User: The target is the bacterial ribonuclease VapC: MKDSDKVLVDTSAWIEFFRKKAPYHKAVLELIDSTRICCTGIVLAGLIQGAKSQQEVDVLKEFLQVFDFLPDSTELWEKAGELSRVLRQKGKTIGLSYCYISVVVHANNVQLLTLDKHFEIIGKEIELNLYSFT

The starting design is a 94-residue minibinder: SDDEEKFDIMFLIPLLLKVIDILFKKLREAAKNGNESDSEAMKAMMDKIEKAIDKLKEMMKDVKDSEEMKKLKEEFRKLEEEIEEAFKEYEEEQ

In silico complex, binder last:
Amino acid sequence: MKDSDKVLVDTSAWIEFFRKKAPYHKAVLELIDSTRICCTGIVLAGLIQGAKSQQEVDVLKEFLQVFDFLPDSTELWEKAGELSRVLRQKGKTIGLSYCYISVVVHANNVQLLTLDKHFEIIGKEIELNLYSFT
Amino acid sequence: SDDEEKFDIMFLIPLLLKVIDILFKKLREAAKNGNESDSEAMKAMMDKIEKAIDKLKEMMKDVKDSEEMKKLKEEFRKLEEEIEEAFKEYEEEQ
């Protein structure tokens, strides 16, 4: 049985947490304390891409590696490519990384915590469980 | 957006302290299960905690004391005492 109460926190939401911005800071802390966080490689890569020093990279890796990582696979990347293609055929150009995150979240029946409105558009094509505050 | 990419040491220290806290909780749960097949995993986890503690101590070494830093140091001291006691108990059971 997949753990449907788990939440994948994307790069945008992690950045809000690191900056102590409400409502994300409180929400992420609660998810950490209740052991509800999951992660994926593309989110870790996004955070590393933004780091300014090796010390920042090292600490970010240490931090995110304490959470369960949802598995990557060639099949998931294939599904992300198909989703991107379908969206483009409907006039919506959405980057592959958003499609991959969406496919991972959908396949694992987990929630997604994000600030990025691209996921609202994707949610019209595949079922996405977007995290709701409250 | 360029401002979003800079983290200062006063951000990284609490984050690493949270790492240590989480890893220690995982260690305690593994120890409660008492599974011999997990012995290598337990030792790997203990090593990871020790390395994170060493890194945190190094990061704190050059930071000026503030009220925030004093609070972080006290939180760390308490956590480190619990960890040392737990490591001692685990090693005695081996």
């Amino acid at each position: 049985m997949k753990d449907s109460d788990k939440v994948l926190v994307d790069t945008s939401a992690w950045i809000e947490f690191f900056r102590k911005k409400a409502p994300y800071h409180k929400a992420v802390l609660e998810l950490i304390d209740s052991t509800r966080i999951c992660c994926t490689g593309i989110v870790l890569a996004g955070l590393i891409q933004g780091a300014k020093s090796q010390q920042e990279v090292d600490v970010l890796k240490e931090f995110l590696q304490v959470f369960d990582f949802l598995p990557d696979s060639t099949e998931l990347w294939e599904k992300a490519g198909e989703l991107s293609r379908v969206l483009r055929q409907k006039g919506k150009t959405i980057g592959l990384s958003y499609c991959y995150i969406s496919v991972v979240v959908h396949a694992n029946n987990v929630q997604l915590l994000t600030l990025d409105k691209h996921f609202e558009i994707i949610g019209k094509e595949i079922e996405l469980n977007l995290y709701s505050f409250t | 957006s360029d401002d979003e990419e800079k983290f200062d040491i006063m951000f990284l220290i609490p984050l690493l302290l949270k790492v240590i806290d989480i890893l220690f909780k995982k260690l305690r749960e593994a120890a409660k299960n008492g599974n011999e097949s997990d012995s290598e995993a337990m030792k790997a986890m203990m090593d990871k905690i020790e390395k994170a503690i060493d890194k945190l101590k190094e990061m704190m070494k050059d930071v000026k004391d503030s009220e925030e830093m004093k609070k972080l140091k006290e939180e760390f001291r308490k956590l480190e005492e619990e960890i040392e006691e737990a490591f001692k108990e685990y090693e005695e059971e081996q």

How does it sit?

Model: Every structure here, like every gain, loss or tie, is computed rather than measured. The binder's first helix lays Phe11, Leu12, Leu15, Val19, Ile22 and Leu23 along a hydrophobic strip formed by target Phe18, Val59, Phe63 and Val66. In the preceding loop, Phe7 meets target Phe18 and Glu56. From the second helix, Lys55 pairs with target Glu62, and Met59 touches target Val59.

User: Binder Lys6 grazes target Lys52 and Glu56, and binder Ile9 grazes target Gln55. Is K6R+I9P deleterious to binding?

Model: No, it is predicted to be neutral, so the starting design remains the incumbent. Arg6 hydrogen-bonds to the backbone of target Gly50 but nears the like-charged target Arg19, effects that may cancel. Pro9 makes no lasting contact.

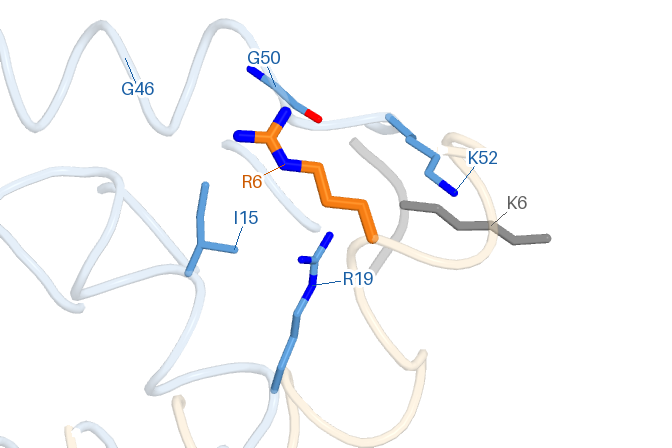
K6R, with the old side chain gray, the new one orange, and target residues including Arg19, Gly50 and Lys52 blue. Each close-up shows one of several predicted models, with close polar atoms joined by dashes; the description keeps to bonds found in a majority of the models.

User: Loop residue Glu4 brushes target Arg19. How would E4Q change engagement?

Model: Modelled engagement is about the same, and the incumbent stays. Gln4 rests against target Lys52, but binder Phe7 loses its packing with target Phe18 and Glu56, perhaps an even trade.

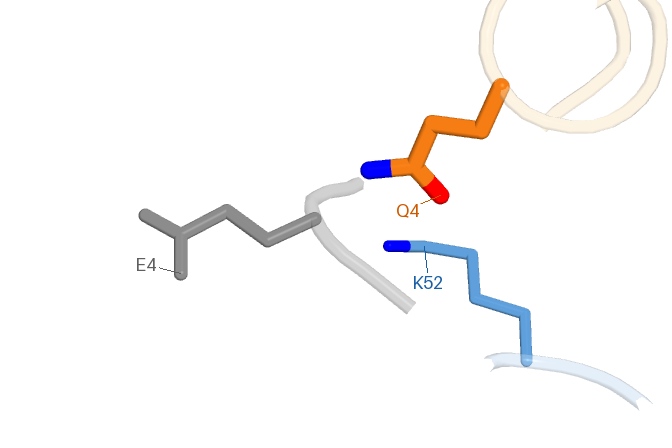
E4Q beside target Lys52.

User: Binder Phe11 lies against target Phe18, and Ile22 against target Val66. Is F11H+I22T favourable or unfavourable?

Model: Unfavourable, by prediction. The binder shifts, with His11 meeting target Lys20 and Thr22 only skimming target Ile32 and Thr35. More polar side chains probably suit the strip less well, though either edit could be responsible.

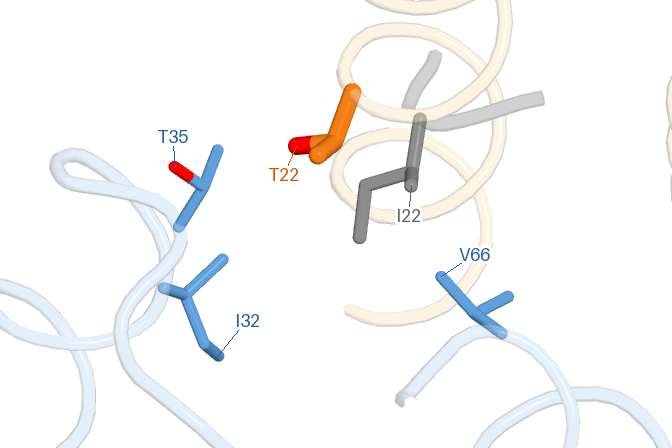
I22T with target Ile32, Thr35 and Val66.

User: Loop residue Glu5 grazes target Arg19, and binder Leu23 touches target Val66. Does E5P+L23Y harm binding?

Model: No, it computes as neutral and is not kept. Pro5 meets target Ile15, while Tyr23 retains target Val66 and hydrogen-bonds to target Glu62. Why the added contacts bring no gain is unclear.

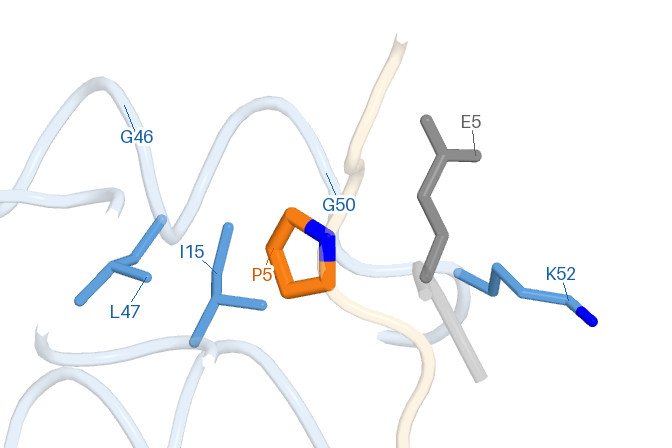
E5P near target Ile15, Gly50 and Lys52.

User: Val19, in the first helix, contacts target Phe63 and Val66. What would V19A do to engagement?

Model: It strengthens predicted engagement, and this mutant becomes the incumbent. Ala19 keeps only target Phe63. Binder Leu16 gains target Glu62, although Phe7 loses target Phe18. A smaller side chain may let the helix settle more comfortably.

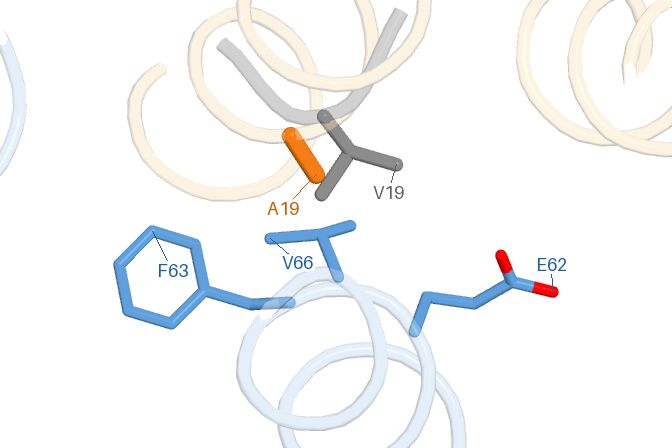
V19A facing target Glu62, Phe63 and Val66.

User: Binder Leu12 sits among target Gln55, Glu56 and Val59, and Ala19 touches target Phe63. State whether L12S+A19V is favourable.

Model: It is predicted to be unfavourable. Ser12 keeps only target Val59, and Val19 still meets target Phe63. Restoring valine undoes the previous edit, and serine probably covers too little surface, so both may contribute.

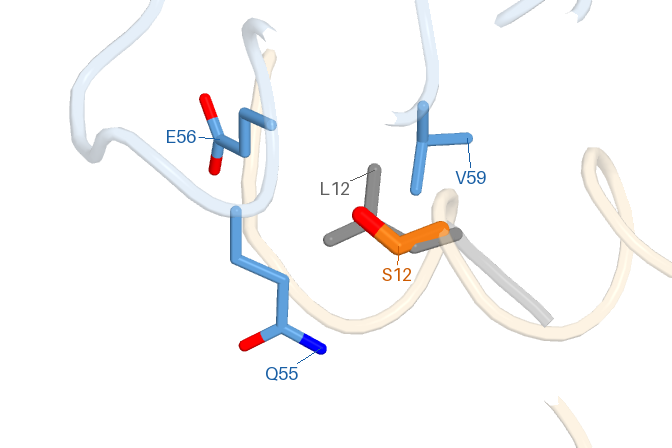
L12S with target Gln55, Glu56 and Val59.

User: In the incumbent, Leu23 touches target Val66, and Lys55 now forms a salt bridge with target Asp58. Is L23Y+K55Y deleterious?

Model: Yes, severely so in the prediction. Tyr23 keeps the same partner, while Tyr55 lies against target Asp58 without a salt bridge. L23Y is tolerated in an earlier mutant, so suspicion falls on the bulky ring at 55, though that edit is not isolated.

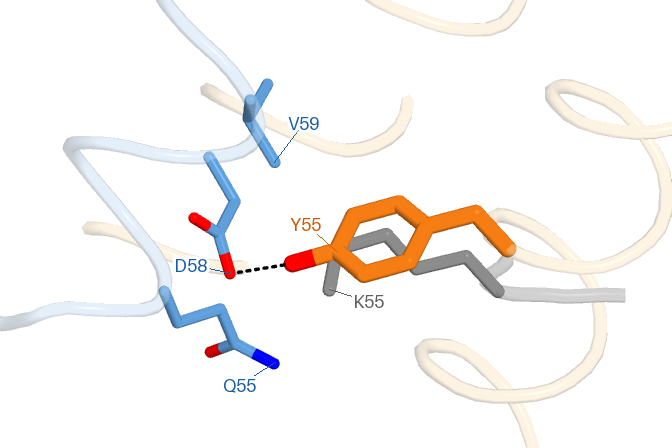
K55Y near target Gln55, Asp58 and Val59.

User: Binder Leu12 contacts target Gln55, Glu56 and Val59, the last shared with binder Met59. How would L12N+M59Q alter engagement?

Model: It greatly weakens computed engagement. Asn12 holds only target Val59, and Gln59 hardly reaches target Gln55 and Val59. Surrounding that valine with polar amides plausibly costs hydrophobic burial.

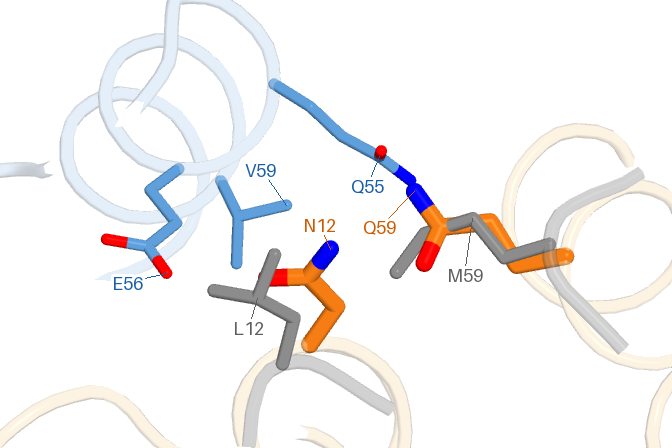
L12N+M59Q around target Gln55, Glu56 and Val59.

User: With Leu12 in that same niche and Lys55 paired with target Asp58, is L12F+K55R favourable or unfavourable?

Model: Unfavourable, as modelled. Phe12 meets target Val59 and Leu60, and Arg55 bridges to target Asp58 and Glu62, but binder Leu15, Leu16 and Lys18 all lose contacts. The larger ring may displace the helix, though arginine's share is unknown.

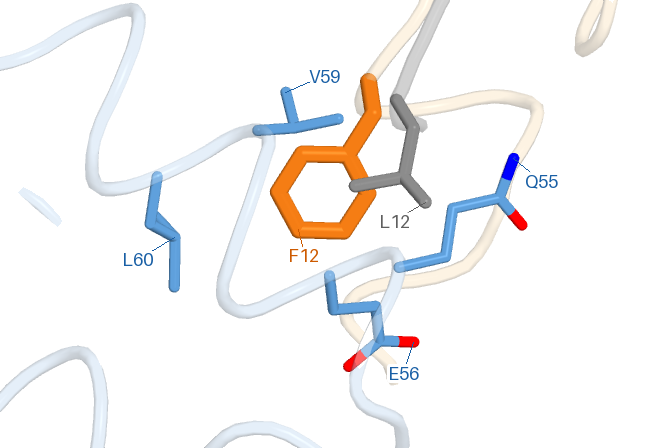
L12F among target Gln55, Glu56, Val59 and Leu60.

User: Leu16, in the first helix, leans on target Glu62. Is L16F deleterious?

Model: Yes, the predicted loss is large. Phe16 reaches target Glu62 and Phe63, but binder Leu12, Leu15 and Lys18 lose target Glu56, Val59 and Phe63, respectively. The ring seems to fit at its neighbours' expense.

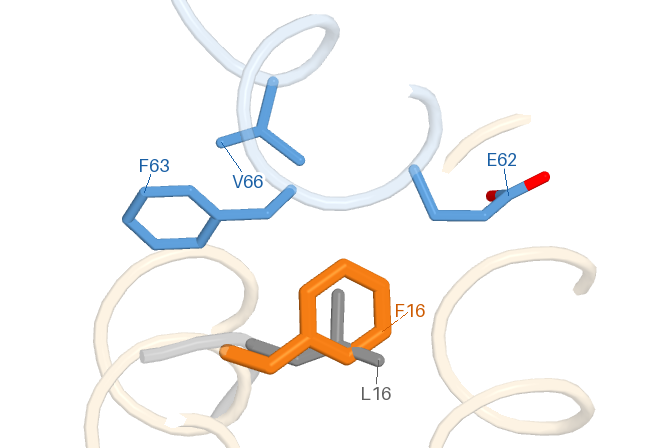
L16F beside target Glu62, Phe63 and Val66.

User: How would L12Q alone change engagement, given leucine's contacts with target Gln55, Glu56 and Val59?

Model: Engagement is expected to weaken sharply. Gln12 retains only target Val59, and binder Leu15 and Lys18 lose contacts too. This isolates position 12 and suggests that leucine's shape and nonpolar character help seat the helix.

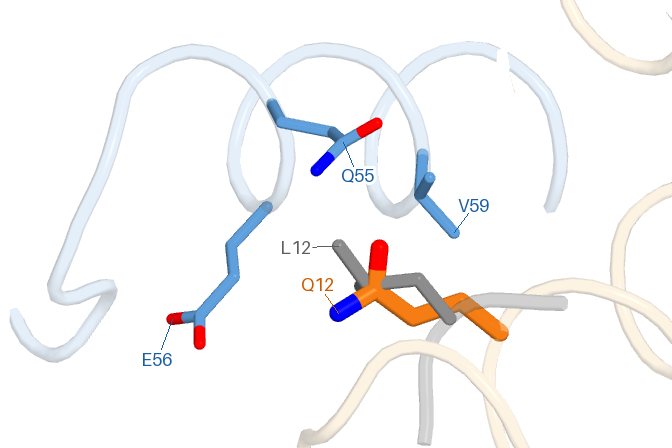
L12Q with target Gln55, Glu56 and Val59.

User: The incumbent's Phe11 only brushes target Phe18, while Leu16 touches target Glu62. State whether F11M+L16Y is favourable.

Model: Strongly unfavourable, by prediction. Met11 meets target Phe18, and Tyr16 contacts target Val59 and hydrogen-bonds to target Glu62. Yet binder Leu12 and Leu15 lose the same contacts as with L16F, which points to crowding by an aromatic ring at 16.

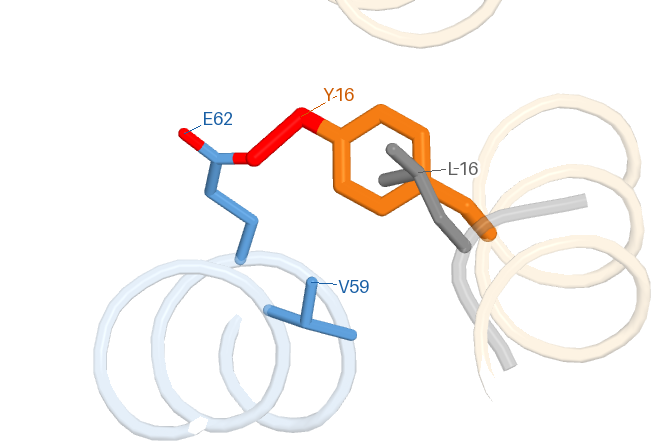
L16Y near target Val59 and Glu62.

User: Binder Leu15 spans target Phe18, Val59 and Phe63, a turn along from Leu12 and its niche. Is L12I+L15S harmful?

Model: Yes, predicted binding is far worse. The binder cannot be placed reliably, so there are no new contacts to interpret. Serine may remove a central hydrophobic anchor, but the edits cannot be separated.

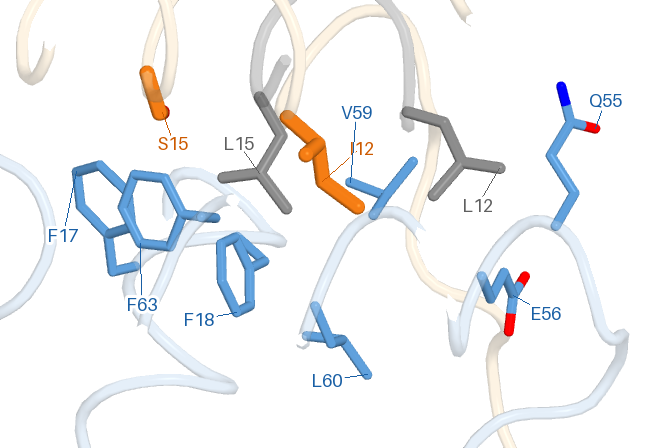
L12I+L15S with target residues including Phe18, Val59 and Phe63.

User: Pro14, in the first helix, has no stable target partner, and Lys55 pairs with target Asp58. How would P14E+K55M change engagement?

Model: It strengthens modelled engagement, and both edits join V19A in the incumbent. Glu14 forms a salt bridge with target Lys20, and Met55 stretches along target Asp58 and Glu62. Binder Phe7 regains target Phe18. The new charge pair, methionine's flexible packing and the removal of a helix-straining proline could each help.

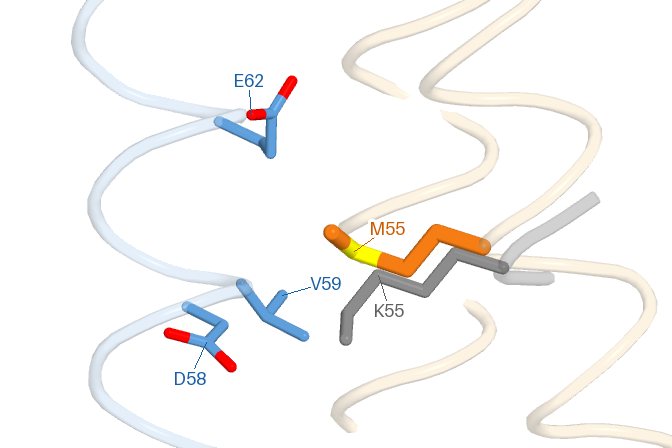
K55M against target Asp58, Val59 and Glu62.

User: Binder Phe11 now rests on target Phe18, and Ala52, in the second helix, grazes target Glu62. Is F11I+A52L favourable or unfavourable?

Model: Favourable in the prediction, so both edits enter the incumbent. Ile11 keeps target Phe18, Leu52 settles against target Glu62, and binder Leu16 switches from that glutamate to target Val59. Leucine may fill space that alanine leaves open, though neither edit is tested alone.

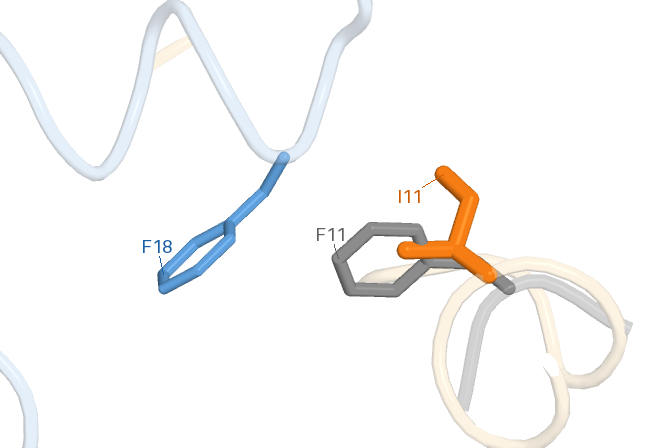
F11I beside target Phe18.

User: Binder Met10 makes no consistent target contact, while Met59 touches target Gln55 and Val59. Is M10F+M59I deleterious?

Model: No, it computes as neutral, and the incumbent stands. Phe10 likewise finds no partner, and Ile59 keeps only target Gln55. Position 10 seems peripheral, and another nonpolar residue may suffice at 59.

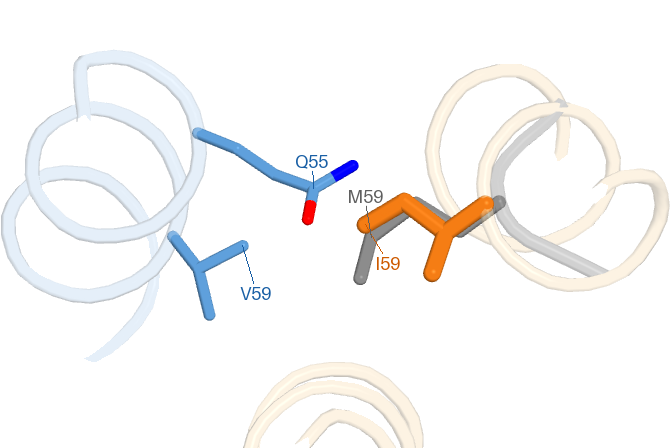
M59I near target Gln55 and Val59.

User: Which design comes out best overall?

Model: The one carrying F11I+P14E+V19A+A52L+K55M, which has a confidently modelled interface and is predicted to bind far better than the start: SDDEEKFDIMILIELLLKAIDILFKKLREAAKNGNESDSEAMKAMMDKIEKLIDMLKEMMKDVKDSEEMKKLKEEFRKLEEEIEEAFKEYEEEQ

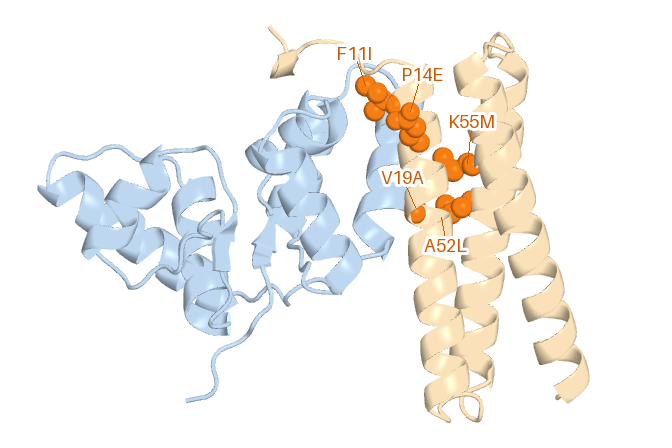
The final complex, with the target pale blue, the binder pale orange and the changed side chains as orange spheres.

User: What does this target want from a binder?

Model: The predictions favour a helix of aliphatic side chains fitted to target Phe18, Val59, Phe63 and Val66. Binder Leu12, Leu15 and Leu16 form the centre, with a small alanine at 19. Phe7 and Ile11 cover one end of the strip, and Ile22 and Leu23 the other. The second helix adds nonpolar support through Leu52, Met55 and Met59.

Complementary charges line the modelled rim: binder Glu14 with target Lys20, Lys26 with target Asp68, and Lys48 and Lys51 with target Glu62. The gains involving positions 11, 14, 52 and 55 come from paired edits, so their individual worth is uncertain.

The predictions disfavour polar replacements in the centre, most clearly at 12, and aromatic rings at 16 and possibly at 12 and 55. An added hydrogen bond or salt bridge is not expected to rescue a design whose central leucines lose their packing.